# An antibody against a Novosphingobium DUF4402 protein

The target was a DUF4402 domain-containing protein from Novosphingobium sp. The site combined a surface of strands with neighbouring loops, and the binder was an antibody Fv.

Target sequence: MSEANRHFDQLEQVKMSKINKISALALSGAALAVAQPAYAQSSVDASVAVVNPLTIGSVLSLSFGDIVPGATAGSVTVDTNDTRTASGVTLASNGTTVRSGVVNLSGAGAATFSVAIGGVGGNPVKLTKSDDDAKSMTVDTFKVRVSTDNTETEQTSSIAGALASGAAALYIGGRLNVGASADLPVGEYSTNHTGGNPIQVTVSYN

Starting design: VH: QVQLVQSGAEVKKPGSSVKVSCKASGGTLSKNIVSWVRQAPGQGLEWMGGIFVVFDKTNYAQKFQGRVTITADESSAYMELSSLRSEDTAVYYCATPSYPVPELVSDYWGQGTLVTVSS VL: DIQMTQSPSTLSASVGDRVTITCRASQNVLKFLAWYQQKPGKAPNLLIYKASTLHTGVPSRFSGSGSGTEFTLTISSLQPDDLATYYCQQVAYGPTFGQGTKVEVK

Computed backbone of the complex, before any changes:
Amino acid sequence: MSEANRHFDQLEQVKMSKINKISALALSGAALAVAQPAYAQSSVDASVAVVNPLTIGSVLSLSFGDIVPGATAGSVTVDTNDTRTASGVTLASNGTTVRSGVVNLSGAGAATFSVAIGGVGGNPVKLTKSDDDAKSMTVDTFKVRVSTDNTETEQTSSIAGALASGAAALYIGGRLNVGASADLPVGEYSTNHTGGNPIQVTVSYN
Amino acid sequence: QVQLVQSGAEVKKPGSSVKVSCKASGGTLSKNIVSWVRQAPGQGLEWMGGIFVVFDKTNYAQKFQGRVTITADESSAYMELSSLRSEDTAVYYCATPSYPVPELVSDYWGQGTLVTVSS
Amino acid sequence: DIQMTQSPSTLSASVGDRVTITCRASQNVLKFLAWYQQKPGKAPNLLIYKASTLHTGVPSRFSGSGSGTEFTLTISSLQPDDLATYYCQQVAYGPTFGQGTKVEVK
Repeated sequence: MSEANRHFDQLEQVKMSKINKISALALSGAALAVAQPAYAQSSVDASVAVVNPLTIGSVLSLSFGDIVPGATAGSVTVDTNDTRTASGVTLASNGTTVRSGVVNLSGAGAATFSVAIGGVGGNPVKLTKSDDDAKSMTVDTFKVRVSTDNTETEQTSSIAGALASGAAALYIGGRLNVGASADLPVGEYSTNHTGGNPIQVTVSYN
Repeated sequence: QVQLVQSGAEVKKPGSSVKVSCKASGGTLSKNIVSWVRQAPGQGLEWMGGIFVVFDKTNYAQKFQGRVTITADESSAYMELSSLRSEDTAVYYCATPSYPVPELVSDYWGQGTLVTVSS
Repeated sequence: DIQMTQSPSTLSASVGDRVTITCRASQNVLKFLAWYQQKPGKAPNLLIYKASTLHTGVPSRFSGSGSGTEFTLTISSLQPDDLATYYCQQVAYGPTFGQGTKVEVK
């Protein structure tokens, strides 16, 4: 594309050089009717493409399921395929679904984009107890899988992706930092409770 | 391991409709795109449409827009094709990816359903 | 729609031959390209996705290459089990298949 334009421009310069040589040869003998241009003109094309915006549609929350904290701090990880593992925490099954987060993206055809996952305002992602916001857990170590490639990547910087048919899904996993049982009363913890800080998903075209 | 089992062969008259079912076993369809692909006798493969099941979000090939309806739940997908013509005689497949195969590419395929449209 | 054109439409080869099938897209599809094998009366089998990633369980004699508008499926040493029709599929846009390449024994 741009190489073809450079070749065309080079060809025009060669044409003008050849005209100058003809004029120079004509001047060596006698006055010739070969006219030099009074001025130079060229045209430059301009173009623009209007594209669909990159938007976030439907979402599903990241869920770590039911857990029993240990006597000392530990962690629970949910990967992008809904698989849960733990260190120092007992995993339970009492009706709560374990699930990676899911984000639906829409945009231009096969356009590429970047994804950044973090807490709102650059603050940690934080789950608070429904009736006591002094009780909390944080989430870090995010993992992302873009449906159009399906490679799971741990986020250390922004994650690259591409849309297919103007769409993609993002699957989001993470690590829940679980304090000792003495510090974590029984109850529901969520980023959506008072004092919580949700996962912020930022996407942009490249 | 997901298996996709489709409904049996059908013979239809021009102008009628057909609904082909696709039942998943050994897994769920919920976080997958389920595609419908057809193949006329002696011809190539033709993508008709698909559904991202968890969000109930459909996308149809332009050729079939207005004649095809795709629906699904966690265990089954359905494709309905209306205003049938003899050119719609084909084997109809449901198909879906499994991790790590990306969306719209499919590694699991139903056995196919022959739909014959004849007067 | 994105038109996918395969070459050749039919290919005759002997067991042991290196077989090359080309797929051309009418516009840039990046690496969103898959290859399938289909035997008569059977559903397609996925061989390659993302232009060059070999699907689990597919023999290593199959390989894929290319990006953008031109893609190649290669069988390094044709086996009797490889006699089939091969399809490319782009998924960068509304998915479309090539017309197919039938590989036959000479």

Antibody residues carry H: (heavy chain) or L: (light chain), target residues have no prefix, and numbering is sequential along each chain. Each trial changed the template, meaning the best design so far. All structures and outcomes were computed predictions, untested by experiment.

## CDR-H2 and the strands

A first look at H:p.Phe55Ala suggested that it helped predicted binding. The phenylalanine had lain across Ser58, Val59, Leu60, Val102 and Asn104. Alanine kept only Val59, which neighbouring H:Val54 now reached too. Removing the ring may have let the loop settle more comfortably against the strands. The change entered the template.

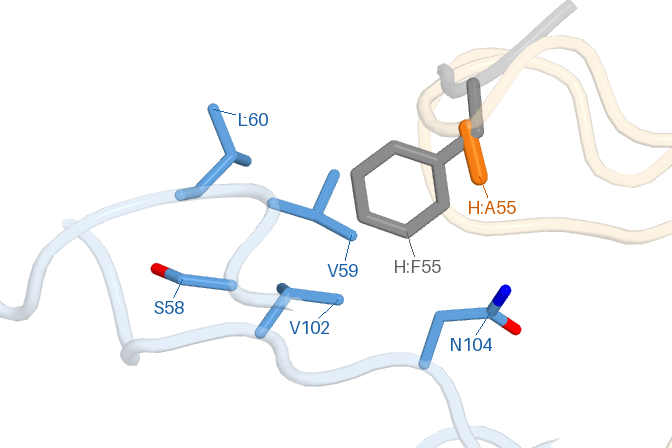
H:p.Phe55Ala beside Ser58, Val59, Leu60, Val102 and Asn104, with the old side chain gray, the new one orange and target residues blue. Here and below, any dashes link polar atoms that lie close in one sampled model; only those that persist from model to model count as bonds in the text.

Compared with that template, H:p.Phe52Trp came out worse in the model. Phenylalanine had touched Ala169, and tryptophan added Val102 and Asn104. However, H:Ala55 lost Val59 and H:Pro102 lost Thr148, so the larger ring perhaps gained its contacts at the expense of the surrounding fit.

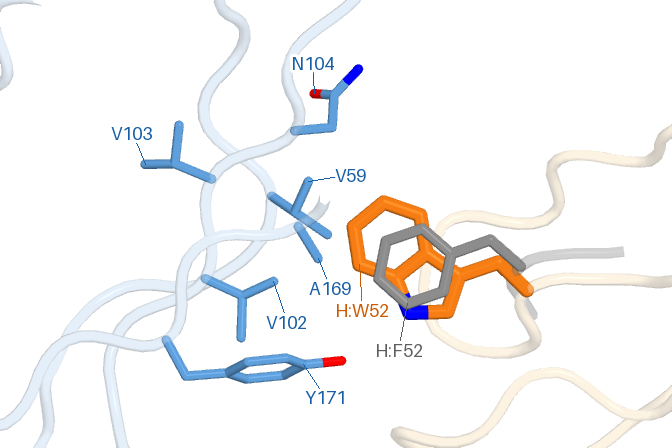
H:p.Phe52Trp with Val102, Asn104 and Ala169.

## Around the site: CDR-H1, CDR-L3 and CDR-H3

So, H:p.Lys31Leu versus the template: predicted binding was far weaker. This CDR-H1 lysine had formed a salt bridge with Asp82, hydrogen-bonded to Ser100 and rested against Val102 and Tyr171. The leucine variant could not be placed reliably, but a purely hydrocarbon side chain cannot supply those polar bonds, a likely reason for the drop.

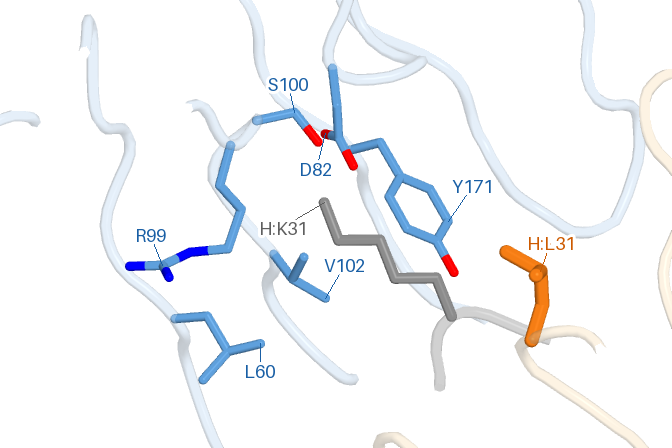
H:p.Lys31Leu with Asp82, Ser100, Val102 and Tyr171.

For L:p.Tyr93Lys in CDR-L3, the computed verdict was an impaired binder. Tyrosine had leaned on Gly109 and Ala110 in a target loop. The lysine variant's placement was uncertain, so its contacts offered no explanation.

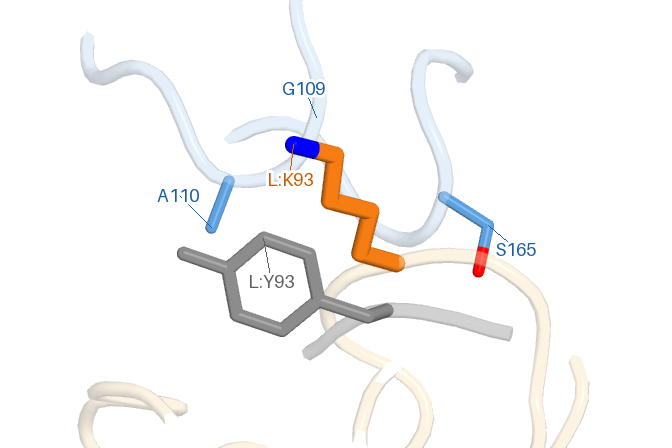
L:p.Tyr93Lys near Gly109, Ala110 and Ser165.

In this binder, H:p.Pro100Met sharply reduced predicted binding. The proline had only grazed Asp149 and Asn150, and no dependable arrangement emerged with methionine. Because proline restricts the backbone, its value may have lain in shaping CDR-H3.

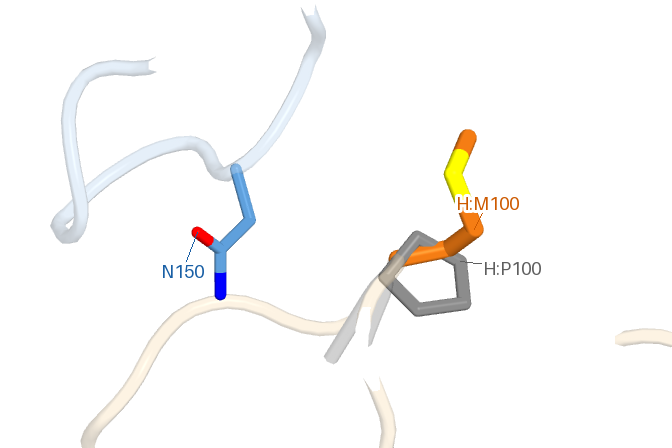
H:p.Pro100Met beside Asn150.

## CDR-L2 at Asp149, CDR-H2 at Leu60

Binding after L:p.Lys50Gly was predicted to fall. Lysine had lain against Asp149, forming a salt bridge with its side chain and hydrogen bonds to its backbone and to Thr151. Glycine held no stable contact, suggesting that this acidic spot benefited from a long, positive partner.

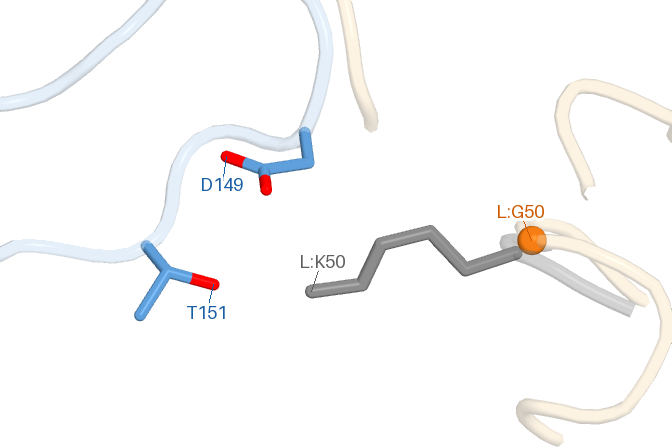
L:p.Lys50Gly with Asp149 and Thr151.

A check of H:p.Val54Leu indicated severe harm to predicted binding. Valine had nestled against Val59 and Leu60, while the leucine variant had no trustworthy placement. Both side chains are hydrophobic, so the extra length or different branching was a plausible cause.

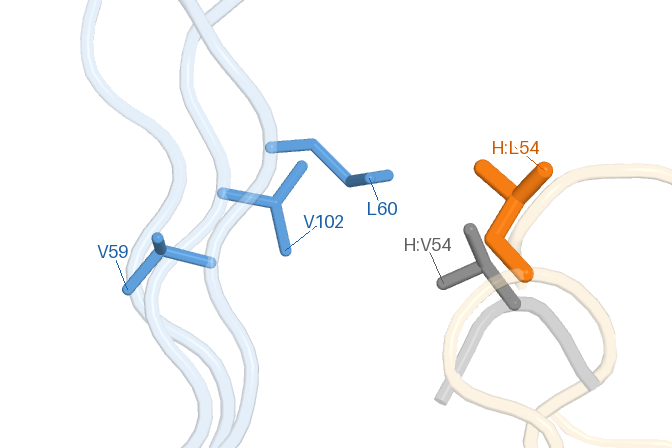
H:p.Val54Leu with Val59, Leu60 and Val102.

## CDR-H3 at Ser147

Set against the template, H:p.Glu103Phe was computed to be far better. Glutamate had contacted Ser147 and Thr148, with a side-chain hydrogen bond to the serine. Phenylalanine gave up that bond but kept the one between the two backbones, and it rested against Ser147 and Ala169. Elsewhere, H:Phe52 and H:Ala55 gained Asn104, while H:Pro102 lost Asp149.

The ring probably suited this patch of small, uncharged residues better than a carboxylate, which is costly to draw out of water. The change was carried forward alongside H:Ala55.

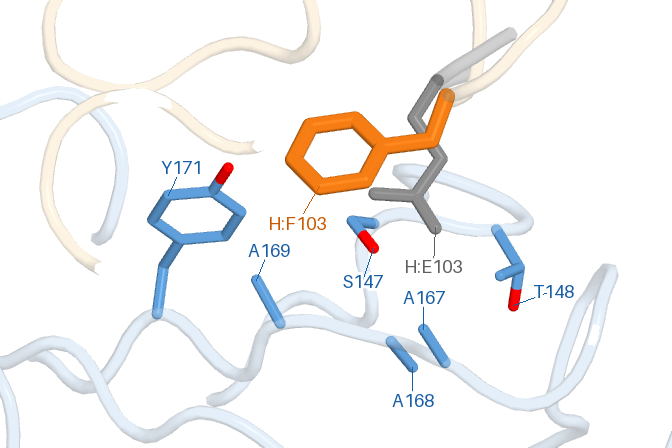
H:p.Glu103Phe with Ser147, Thr148, Ala168 and Ala169.

## CDR-H1 at Asp82

So how did H:p.Lys31His compare with the updated template? It was predicted to bind more weakly. Histidine kept the backbone hydrogen bond to Tyr171 and touched Leu60, but lost lysine's links to Asp82 and Ser100 and its packing against Val102 and Tyr171. Shorter and mostly neutral, it apparently could not stand in for lysine.

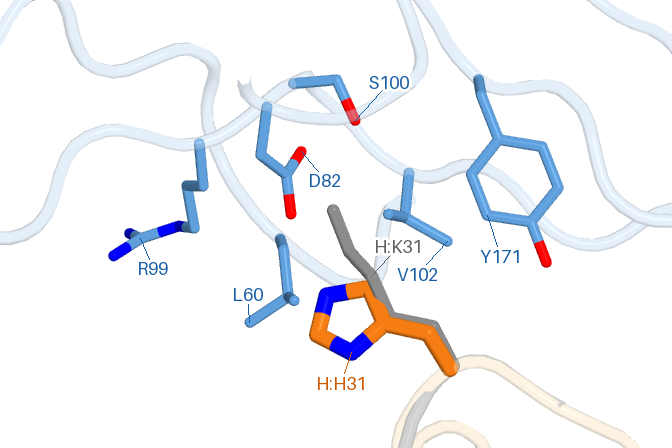
H:p.Lys31His with Leu60, Asp82, Ser100 and Tyr171.

The modelled verdict on H:p.Lys31Glu was a greatly impaired binder. The backbone bond to Tyr171 again survived, but a negative charge now sat near Asp82 in place of the salt bridge. Repulsion probably compounded the loss of the positive charge, which leucine and histidine had also failed to replace.

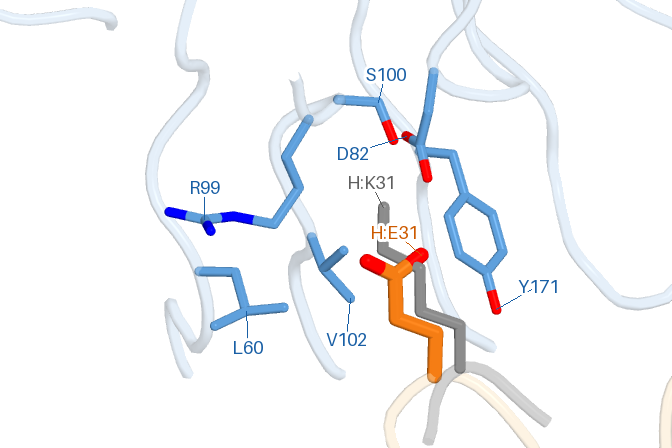
H:p.Lys31Glu with Asp82, Ser100 and Tyr171.

## CDR-H3 from Arg145 to Asn150

In this antibody, H:p.Pro102Gly cut expected binding steeply. Proline had sat against Thr148, whereas glycine merely brushed Ser147 and Asn150. H:Phe103 picked up Thr148, Ala167 and Ala168, yet that did not compensate. Trading a rigid ring for the most flexible residue likely made the loop harder to hold in its bound shape.

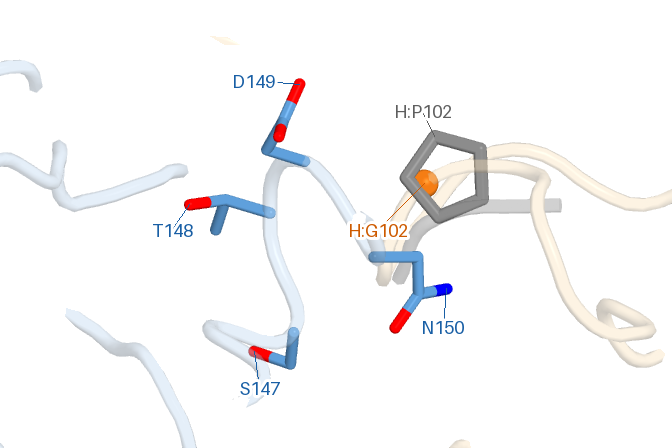
H:p.Pro102Gly along Ser147, Thr148, Asp149 and Asn150.

After H:p.Tyr99Arg, modelled binding appeared reduced. Tyrosine had fitted against Asn81, Arg145 and Asn150. Arginine hydrogen-bonded to Asn81 and, through its backbone, to Asn150, but brought a positive charge close to Arg145. That repulsion may have outweighed the new bonds.

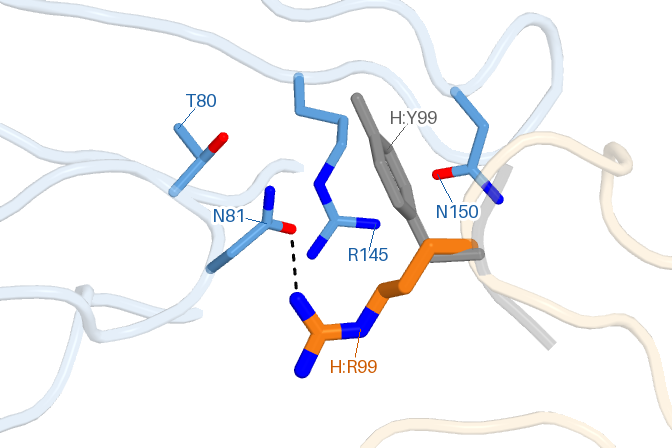
H:p.Tyr99Arg with Asn81, Arg145 and Asn150.

## CDR-L3 at Ala110, CDR-H2 at Val59

A look at L:p.Tyr93Arg suggested a gain in predicted binding. Arginine only skimmed Ser165 and tyrosine's former partners, Gly109 and Ala110. Around it, though, L:Phe32 gained Ala110 and the L:Val91 backbone formed hydrogen bonds with Ser165, while H:Asn59 lost its bond to that serine.

The benefit may have come from the light chain settling differently. Positive charge alone seemed an unlikely cause, since lysine had fared worse here, albeit on an earlier template. Arginine joined the template.

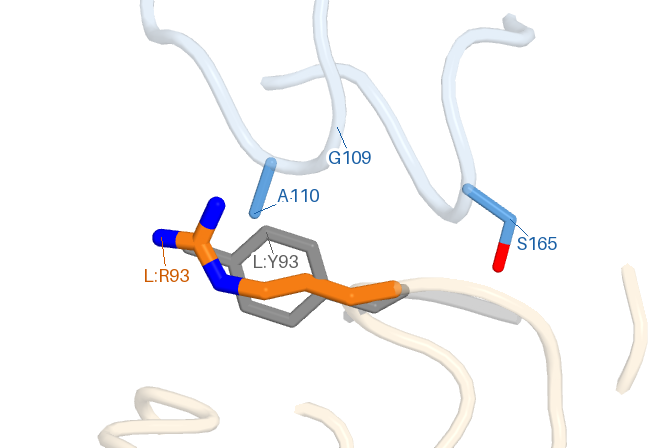
L:p.Tyr93Arg near Gly109, Ala110 and Ser165.

Relative to this template, H:p.Ala55Val was predicted to be worse. Valine kept alanine's contact with Asn104 but exchanged Val59 for Ser58. Meanwhile H:Lys31 lost Val102, H:Phe52 lost Asn104 and H:Val54 lost Val59. As with the original phenylalanine, extra bulk seemed to hold neighbours away from the strands.

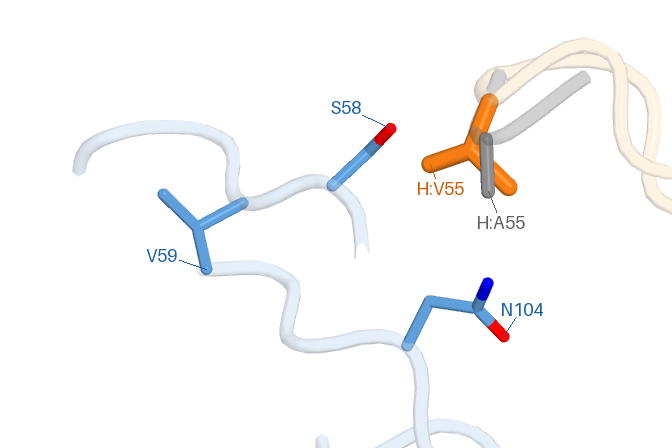
H:p.Ala55Val with Ser58, Val59 and Asn104.

## The whole interface

The best design carried H:p.Phe55Ala/H:p.Glu103Phe/L:p.Tyr93Arg. It was predicted to be far better than the start, and its interface was modelled with confidence.

Final design: VH: QVQLVQSGAEVKKPGSSVKVSCKASGGTLSKNIVSWVRQAPGQGLEWMGGIFVVADKTNYAQKFQGRVTITADESSAYMELSSLRSEDTAVYYCATPSYPVPFLVSDYWGQGTLVTVSS VL: DIQMTQSPSTLSASVGDRVTITCRASQNVLKFLAWYQQKPGKAPNLLIYKASTLHTGVPSRFSGSGSGTEFTLTISSLQPDDLATYYCQQVARGPTFGQGTKVEVK

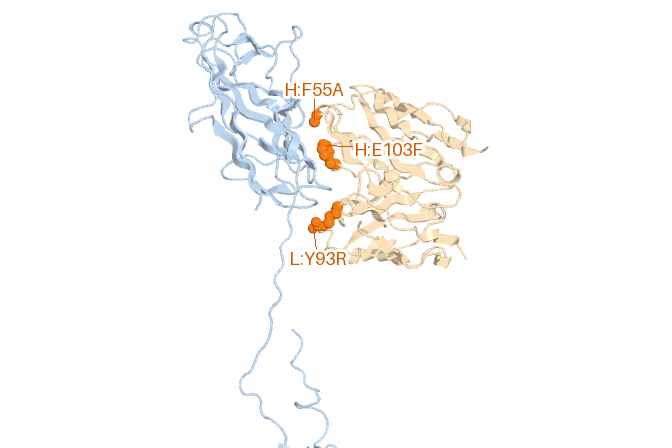
The final complex, with the target pale blue, the binder pale orange and side chains that differ from the start as orange spheres.

The predictions favored lysines at H:31 and L:50, paired with Asp82 and Asp149. Against the strands, they preferred a closely sized CDR-H2: H:Phe52, H:Val54 and a small H:Ala55. In CDR-H3 they favored aromatic H:Tyr99 beside Arg145, rigid H:Pro100 and H:Pro102, and hydrophobic H:Phe103 over Ser147, Ala168 and Ala169. L:Arg93 was preferred in CDR-L3, where the neighbouring backbone held Ser165.

They argued against enlarging those CDR-H2 residues, replacing either proline, breaking either salt bridge, or placing like charges beside Asp82 or Arg145.